# Substitutions in a minibinder designed against darcynin

The target was darcynin, a bacterial protein.

Target sequence: MSEPAPSQNITVFMLIKTTPAWLALPPKARFAFFDAHVRPLLAARPQVRLRYFDAEFYTARCTDVMMWETSDQSAYRAIVEELRETLFWDHYFQIVEIVPAVEDAYADHYDQDRIA

Starting binder sequence: SFYEEVKKSLKKAKSLEEFIERAVEYAKEAIEAGDKRAISAAKMAAIAEFFYQNPDADMDEMKEVLKEIKKKLEKRVDNKELIDKWFPDN

The two are predicted to dock like this:
Amino acid sequence: MSEPAPSQNITVFMLIKTTPAWLALPPKARFAFFDAHVRPLLAARPQVRLRYFDAEFYTARCTDVMMWETSDQSAYRAIVEELRETLFWDHYFQIVEIVPAVEDAYADHYDQDRIA
Amino acid sequence: SFYEEVKKSLKKAKSLEEFIERAVEYAKEAIEAGDKRAISAAKMAAIAEFFYQNPDADMDEMKEVLKEIKKKLEKRVDNKELIDKWFPDN
């Protein structure tokens, strides 16, 4: 099986902040929300990986960082479109910033060792 | 907002059956409008208010409430696709 042509891996850091609406939810409802409206989006698109980080201990700018990794940007965009159809987007969480990045693009361009 | 309207109405329910009927009517309205964010809002308002009123309930009890809502929606709304998407059996 041949490898497909290189698709650029992209890492997207989505900085989010809980809102009063989220904080007013009972803890079980918070868990139920992720199980019902977020986890299925990832299960449907395993080519998109998510790592979820708690940030509130280190900054007031955001409360969580969602790190999305994929070589299939259309799958990432489909997840975002479906998240925007739920109360995730601008109701339970404020979307503070979305930072797309390519790992070690400088080193790769100059054929040098990556920093890590 | 529609989310807050649904929560406010569900707070007034005097029984689980009335709670479910109210949730069904809001979800029906949202499905008939084809408004996916409103469907999400009606569902989450029901989940949130159920746990507010029943703090000792577990996830299985909440899922049974959602299953009853789905059952009634299937009888009242001709849109199996949206019902199954937003109220899955699992």
């Amino acid at each position: 099986m041949s490898e497909p042509a290189p698709s650029q891996n992209i890492t997207v850091f989505m900085l989010i902040k809980t809102t009063p609406a989220w904080l007013a939810l009972p803890p079980k409802a918070r868990f139920a929300f992720f199980d019902a409206h977020v986890r299925p989006l990832l299960a449907a698109r395993p080519q998109v990986r998510l790592r979820y980080f708690d940030a509130e201990f280190y900054t007031a700018r955001c409360t969580d960082v969602m790190m999305w990794e994929t070589s299939d940007q259309s799958a990432y965009r489909a997840i975002v479109e479906e998240l925007r159809e739920t109360l995730f987007w601008d109701h339970y969480f404020q979307i503070v910033e979305i930072v797309p990045a390519v790992e070690d693009a400088y080193a790769d361009h100059y054929d040098q060792d990556r920093i890590a | 907002s529609f989310y807050e309207e649904v929560k406010k109405s569900l707070k007034k329910a005097k029984s689980l059956e009335e709670f479910i009927e109210r949730a069904v009517e809001y979800a029906k309205e949202a499905i008939e409008a084809g408004d996916k964010r409103a469907i999400s809002a009606a569902k989450m308002a029901a989940i949130a208010e159920f746990f507010y009123q029943n703090p000792d309930a577990d996830m299985d009890e909440m899922k049974e409430v959602l299953k009853e809502i789905k059952k009634k929606l299937e009888k009242r709304v001709d849109n199996k696709e949206l019902i199954d998407k937003w109220f899955p059996d699992n």

All structures and effects on binding were computational predictions, not measurements.

## F51S

Binder F51, in helix 3, packed against target P26, K28 and A29. The serine mutant was predicted to bind far worse than the starting design. S51 reached only P26, and although binder I47 gained contact with target A32, the small polar side chain probably left much of this patch uncovered.

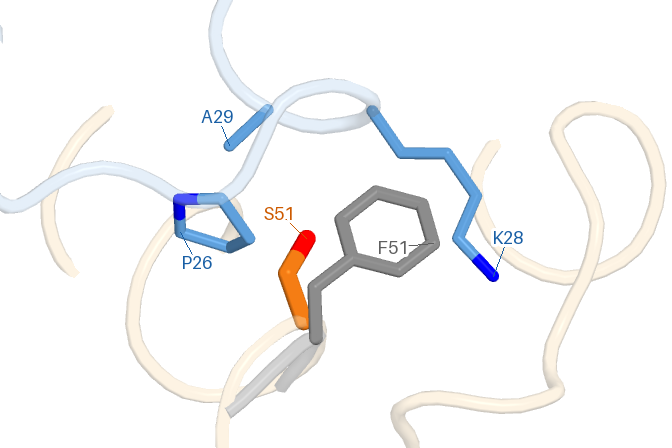
F51S beside target P26, K28 and A29, with the old side chain in gray, the new one in orange and target residues in blue. Throughout, dashed lines are the polar contacts of just the one model drawn; some don't hold up in repeat predictions, and the text doesn't count them.

## F51D

Aspartate replaced the same phenylalanine over target P26, K28 and A29. Predicted binding was again far worse, and the binder could not be placed reliably. Despite the nearby lysine, a short, charged side chain seemed poorly suited to this largely nonpolar surface.

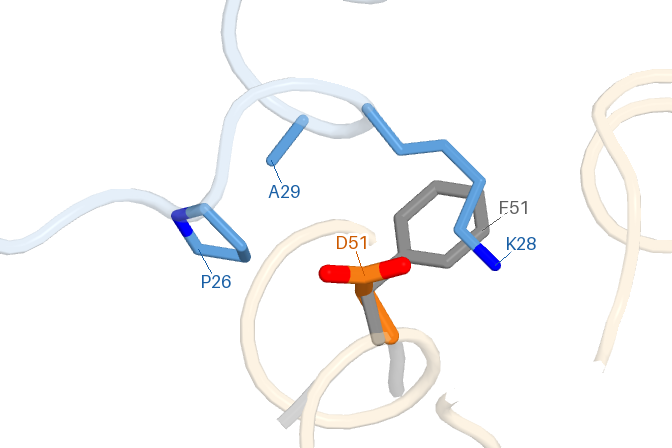
F51D with target P26, K28 and A29.

## K36L + A57I

Binder K36, in helix 3, formed a salt bridge with target E85, while the backbone of binder loop residue A57 hydrogen-bonded to target K28. This mutant was predicted to bind worse. I57 kept the backbone bond and L36 still packed on E85, but the salt bridges to E85 from binder positions 36 and 85 both disappeared. Lost charge pairing was a plausible cause, although neither substitution was tested alone.

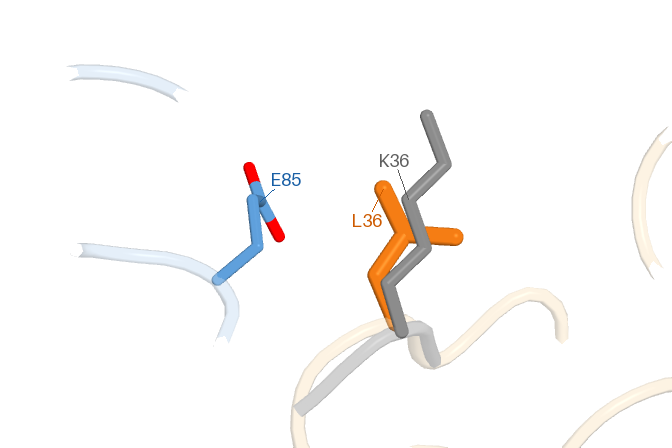
K36L with target E85.

## Y3E

Binder Y3, in helix 1, lay against target L87, H91 and Y92 and hydrogen-bonded to Y92. Glutamate here was predicted to bind better, and the mutant became the running best. E3 hydrogen-bonded to both H91 and Y92 while still packing on Y92. Its carboxylate may have suited these polar rings better than the tyrosine did.

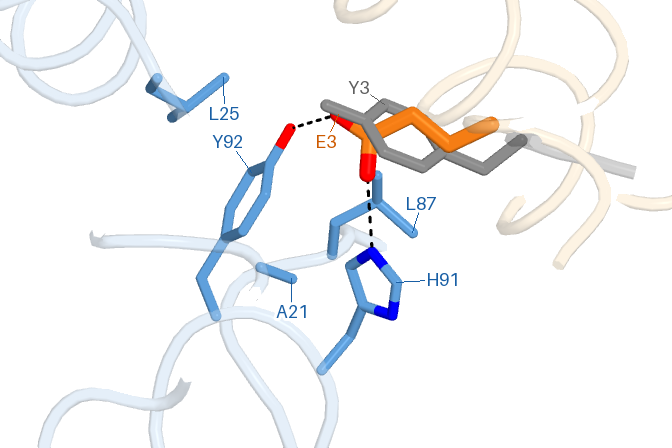
Y3E with target A21, L25, L87, H91 and Y92.

## E3S + F51A

Binder E3 hydrogen-bonded to target H91 and Y92, and binder F51 covered target P26, K28 and A29. Shortening both gave a mutant predicted to bind far worse than the running best. S3 made no stable contact, and A51 retained only P26. Both probably lacked the necessary reach, but their separate costs were unresolved.

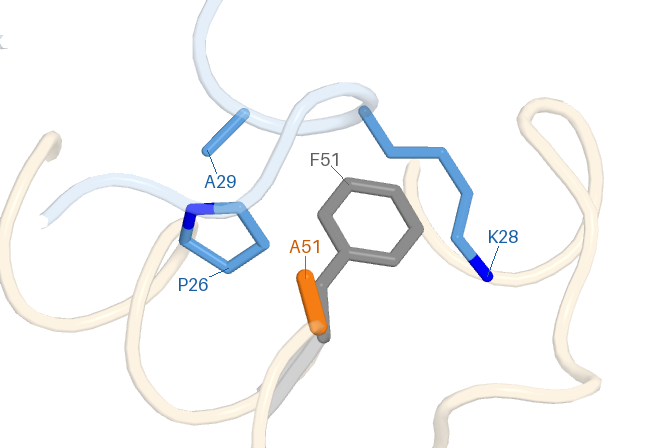
F51A with target P26, K28 and A29.

## E3A + F51L

These substitutions again replaced the binder's glutamate at target H91 and Y92 and its phenylalanine at target P26, K28 and A29. The mutant was predicted to bind far worse. A3 had no lasting contact, while L51 held K28 and A29 but missed P26. Leucine may have been too small to span the patch, though the lost glutamate could also have accounted for the decline.

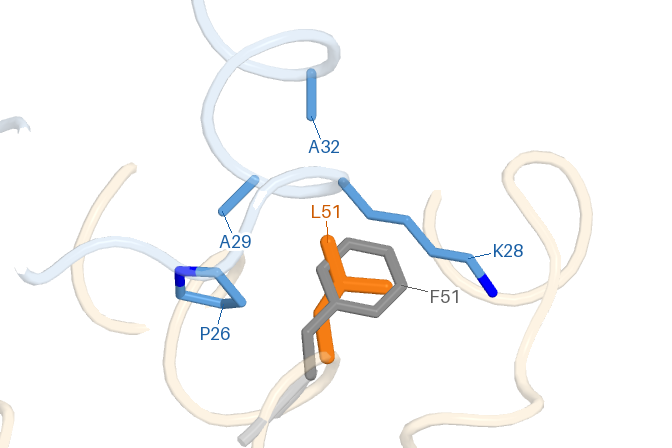
F51L with target P26, K28, A29 and A32.

## S1T + E3K

Binder S1 only grazed target H91, whereas binder E3 hydrogen-bonded to H91 and Y92. Binding was predicted to be far worse with this pair. T1 made no persistent contact, yet K3 bonded to both target residues and packed on target L87. Binder K85 lost a salt bridge to target E82. The local contacts did not explain so large a drop, though positive charge at position 3 may have been unfavorable.

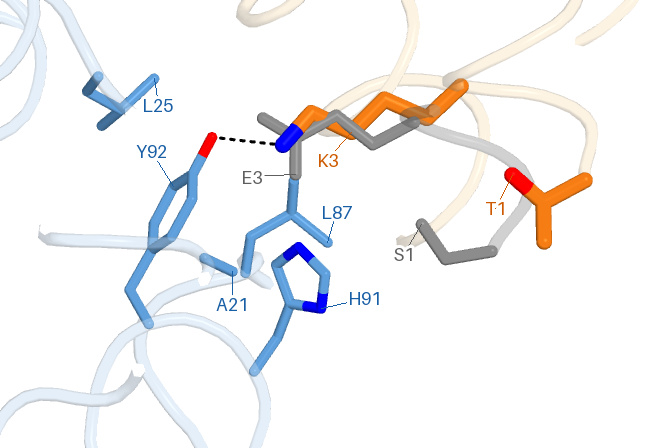
E3K and S1T with target A21, L25, L87, H91 and Y92.

## R37D + A48K

In helix 3, binder R37 hydrogen-bonded to the backbone of target R84, T86 and W89, and binder A48 lightly touched target L25, P26 and A29. The mutant was predicted to bind far worse and had no dependable binding arrangement. Aspartate could not replace arginine as a donor to backbone carbonyls, and lysine may have crowded a nonpolar spot. Either could have been responsible.

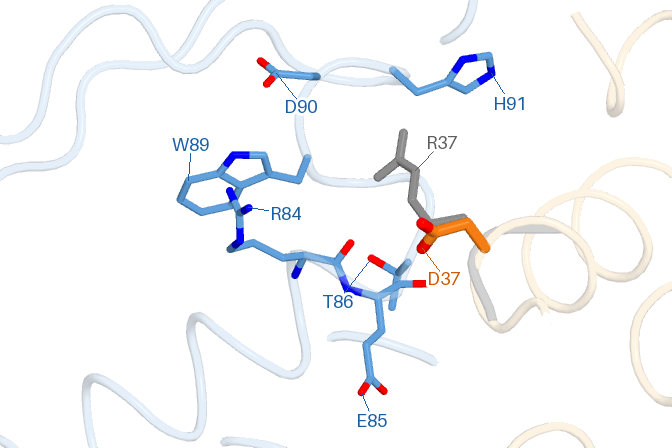
R37D, laid onto the earlier design's pose, with target R84, E85, T86, W89, D90 and H91.

## K7V + M62E

Binder K7 (helix 1) and M62 (helix 4) made marginal contact with target L25 and A32, respectively. Replacing them led to worse predicted binding. V7 had no consistent contact and E62 remained peripheral. Binder K63 gained a salt bridge to target D35, while binder E3 stopped packing on target Y92. These shifts offered no clear explanation.

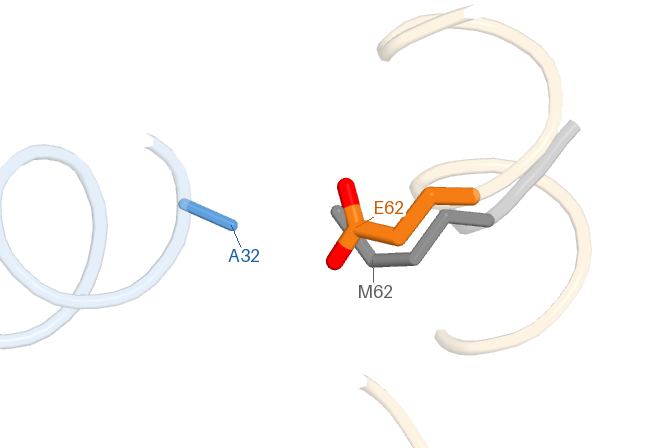
M62E with target A32.

## I47Y + M62W

Binder I47, in helix 3, packed on target A29, and binder M62 brushed target A32. With aromatic residues at both sites, the mutant was predicted to bind far worse. Its placement on the target was uncertain, perhaps because one or both rings were too bulky to fit against the target helix.

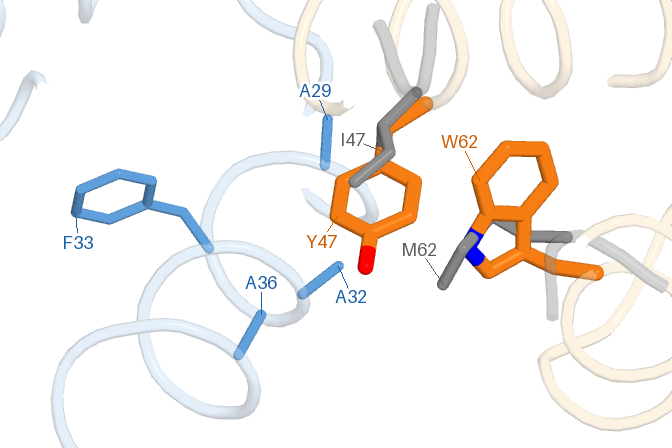
I47Y and M62W with target A29, A32, F33 and A36.

## E3K + A57S

Binder E3 hydrogen-bonded to target H91 and Y92, and the backbone of binder A57 to target K28. The prediction was for far worse binding. S57 preserved the backbone bond, but K3 packed on target L87, H91 and Y92 without hydrogen bonds, and the bridge from binder K85 to target E82 was again lost. The large decline in both K3 mutants suggested a poor fit for lysine, although each carried another substitution.

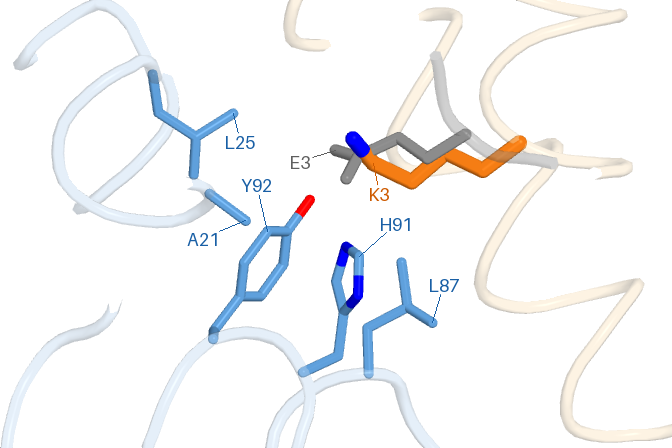
E3K with target A21, L25, L87, H91 and Y92.

## V24A + Y52E

Binder V24, in helix 2, had no stable target contact, and binder Y52, in helix 3, only skimmed target P26. This mutant was predicted to bind better and replaced the running best, retaining E3. Binder A24 remained away from the target, E52 packed on P26, and binder K43 gained contact with target H37. A subtle repositioning may have helped, but neither substitution could be credited alone.

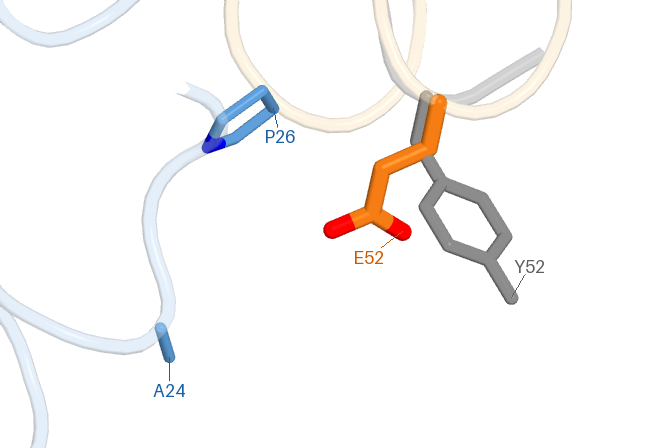
Y52E with target A24 and P26.

## W86F

Binder W86, in helix 5, rested on target H37, E85 and T86. The phenylalanine mutant was predicted to bind worse. F86 reached only H37, and binder K43 lost its packing on that histidine. Binder I47 gained target A32, but this apparently did not offset the reduced coverage around H37.

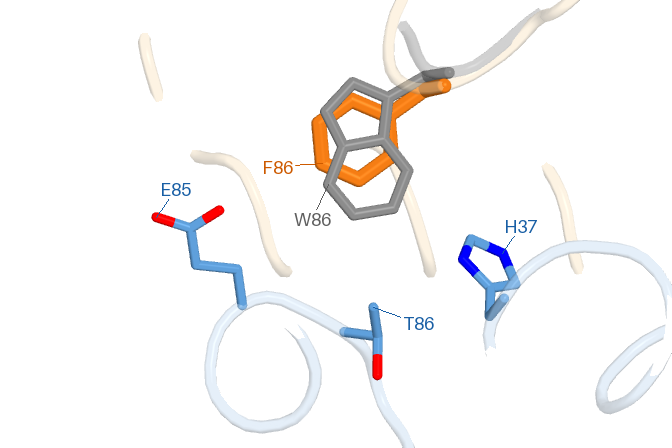
W86F with target H37, E85 and T86.

## K43A + W86F

Binder K43, in helix 3, packed on target H37, as did binder W86, which also contacted target E85 and T86. Together, these substitutions were predicted to bind better and were carried forward in the running best. A43 hardly touched H37, while F86 packed on it and hydrogen-bonded to it through the backbone. Binder S40 also bonded to H37, and binder I47 and P88 gained target A32 and A36, respectively. Comparison with W86F alone showed that K43A helped when F86 was present, possibly by making room around the histidine.

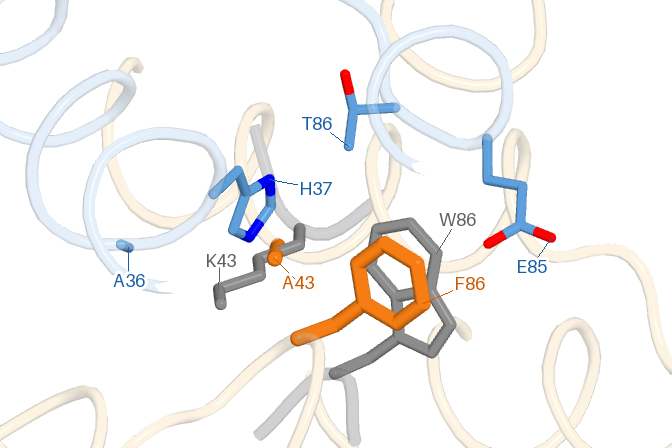
W86F and K43A with target A36, H37, E85 and T86.

## R37Y + A43M

Binder R37 bonded to the backbone of target R84, T86 and W89, and binder A43 sat at the edge of target H37. Far worse binding was predicted for this mutant. Y37 packed on target T86 and L87 and kept a backbone-to-backbone bond with target E85, but lost the arginine's other hydrogen bonds. M43 packed on target A36, while binder P88 lost that contact and binder F86 lost its bond to H37. Both the missing arginine and renewed bulk at position 43 may have contributed.

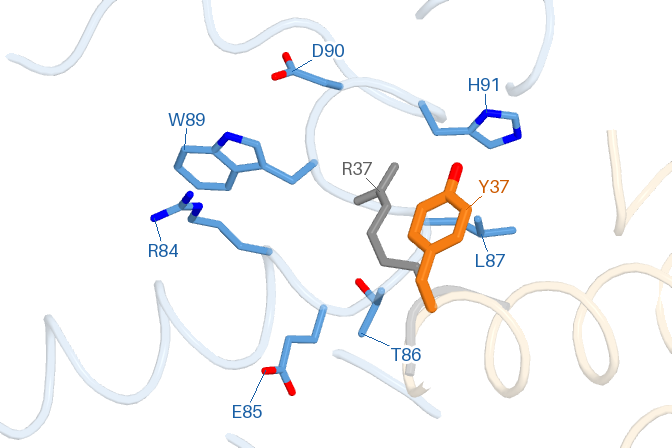
R37Y with target R84, E85, T86, L87, W89, D90 and H91.

## A57K + K85Y

Binder A57 made a backbone bond to target K28, and binder K85, in helix 5, formed salt bridges with target E82 and E85. The mutant was predicted to bind far worse. K57 kept the backbone bond, but Y85 scarcely reached E85, and binder K36 also lost its bridge to that glutamate. Leaving the acidic patch unpaired was the likelier cause, though K85Y was not isolated.

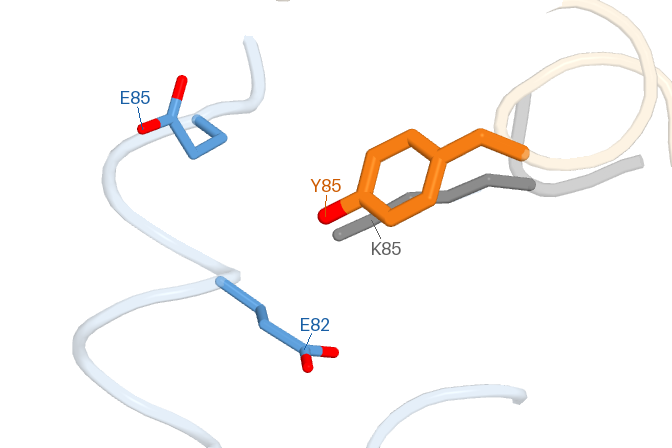
K85Y with target E82 and E85.

## E3Y + S40N

Binder E3 bonded to target H91 and Y92. Binder S40, in helix 3, packed on target T86 and bonded to target H37 and the L87 backbone. Predicted binding was essentially unchanged, so the running best was retained. Y3 made only glancing contact with target L25 and Y92, whereas N40 kept the serine's bonds and added packing on H37 and L87. A gain at position 40 may have balanced a loss at position 3.

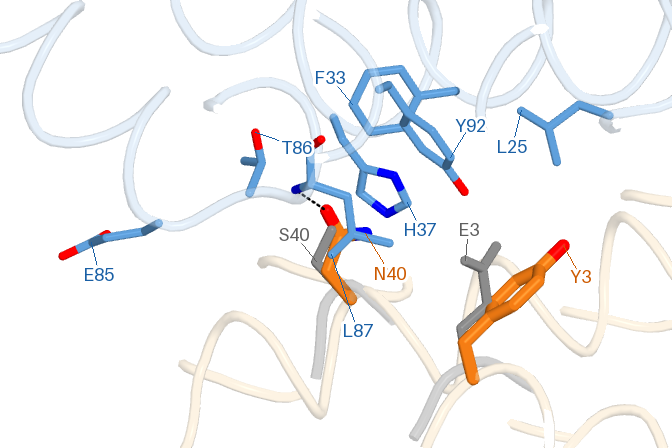
S40N and E3Y with target L25, F33, H37, E85, T86, L87 and Y92.

## Y3E + V24A + K43A + Y52E + W86F

The best design overall carried these substitutions. It had a confidently modelled interface and was predicted to bind far better than the starting design.

Final binder sequence: SFEEEVKKSLKKAKSLEEFIERAAEYAKEAIEAGDKRAISAAAMAAIAEFFEQNPDADMDEMKEVLKEIKKKLEKRVDNKELIDKFFPDN

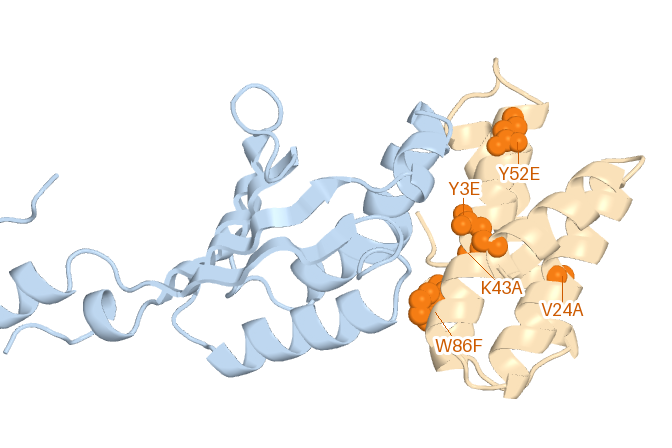
The final complex, with the target in pale blue, the binder in pale orange and side chains that differ from the start as orange spheres.

## What the predictions favored

The predictions favored a nonpolar face on binder helix 3, led by a broad aromatic side chain at position 51 over target P26, K28 and A29. Binder I47 covered target A29 and A32, and binder M44, which was never varied, packed among target L25, F33, H37, L87 and Y92.

Around this face, they favored glutamate at binder position 3 for target H91 and Y92, arginine at 37 for the backbone of target R84, T86 and W89, and lysines at 36 and 85 for the acidic patch of target E82 and E85. Near target H37, a compact polar residue suited binder position 40, and phenylalanine at 86 was favored only alongside alanine at 43. Binder E52, introduced with V24A, packed on target P26, while position 57 kept its backbone bond to target K28 with every side chain tried.

Smaller or polar residues at binder position 51 were disfavored, as was removal of R37 or the lysines facing the acidic patch. So were lysine or very short side chains at 3 and added aromatic bulk at 47 and 62. Much of this evidence came from paired substitutions, leaving individual contributions uncertain.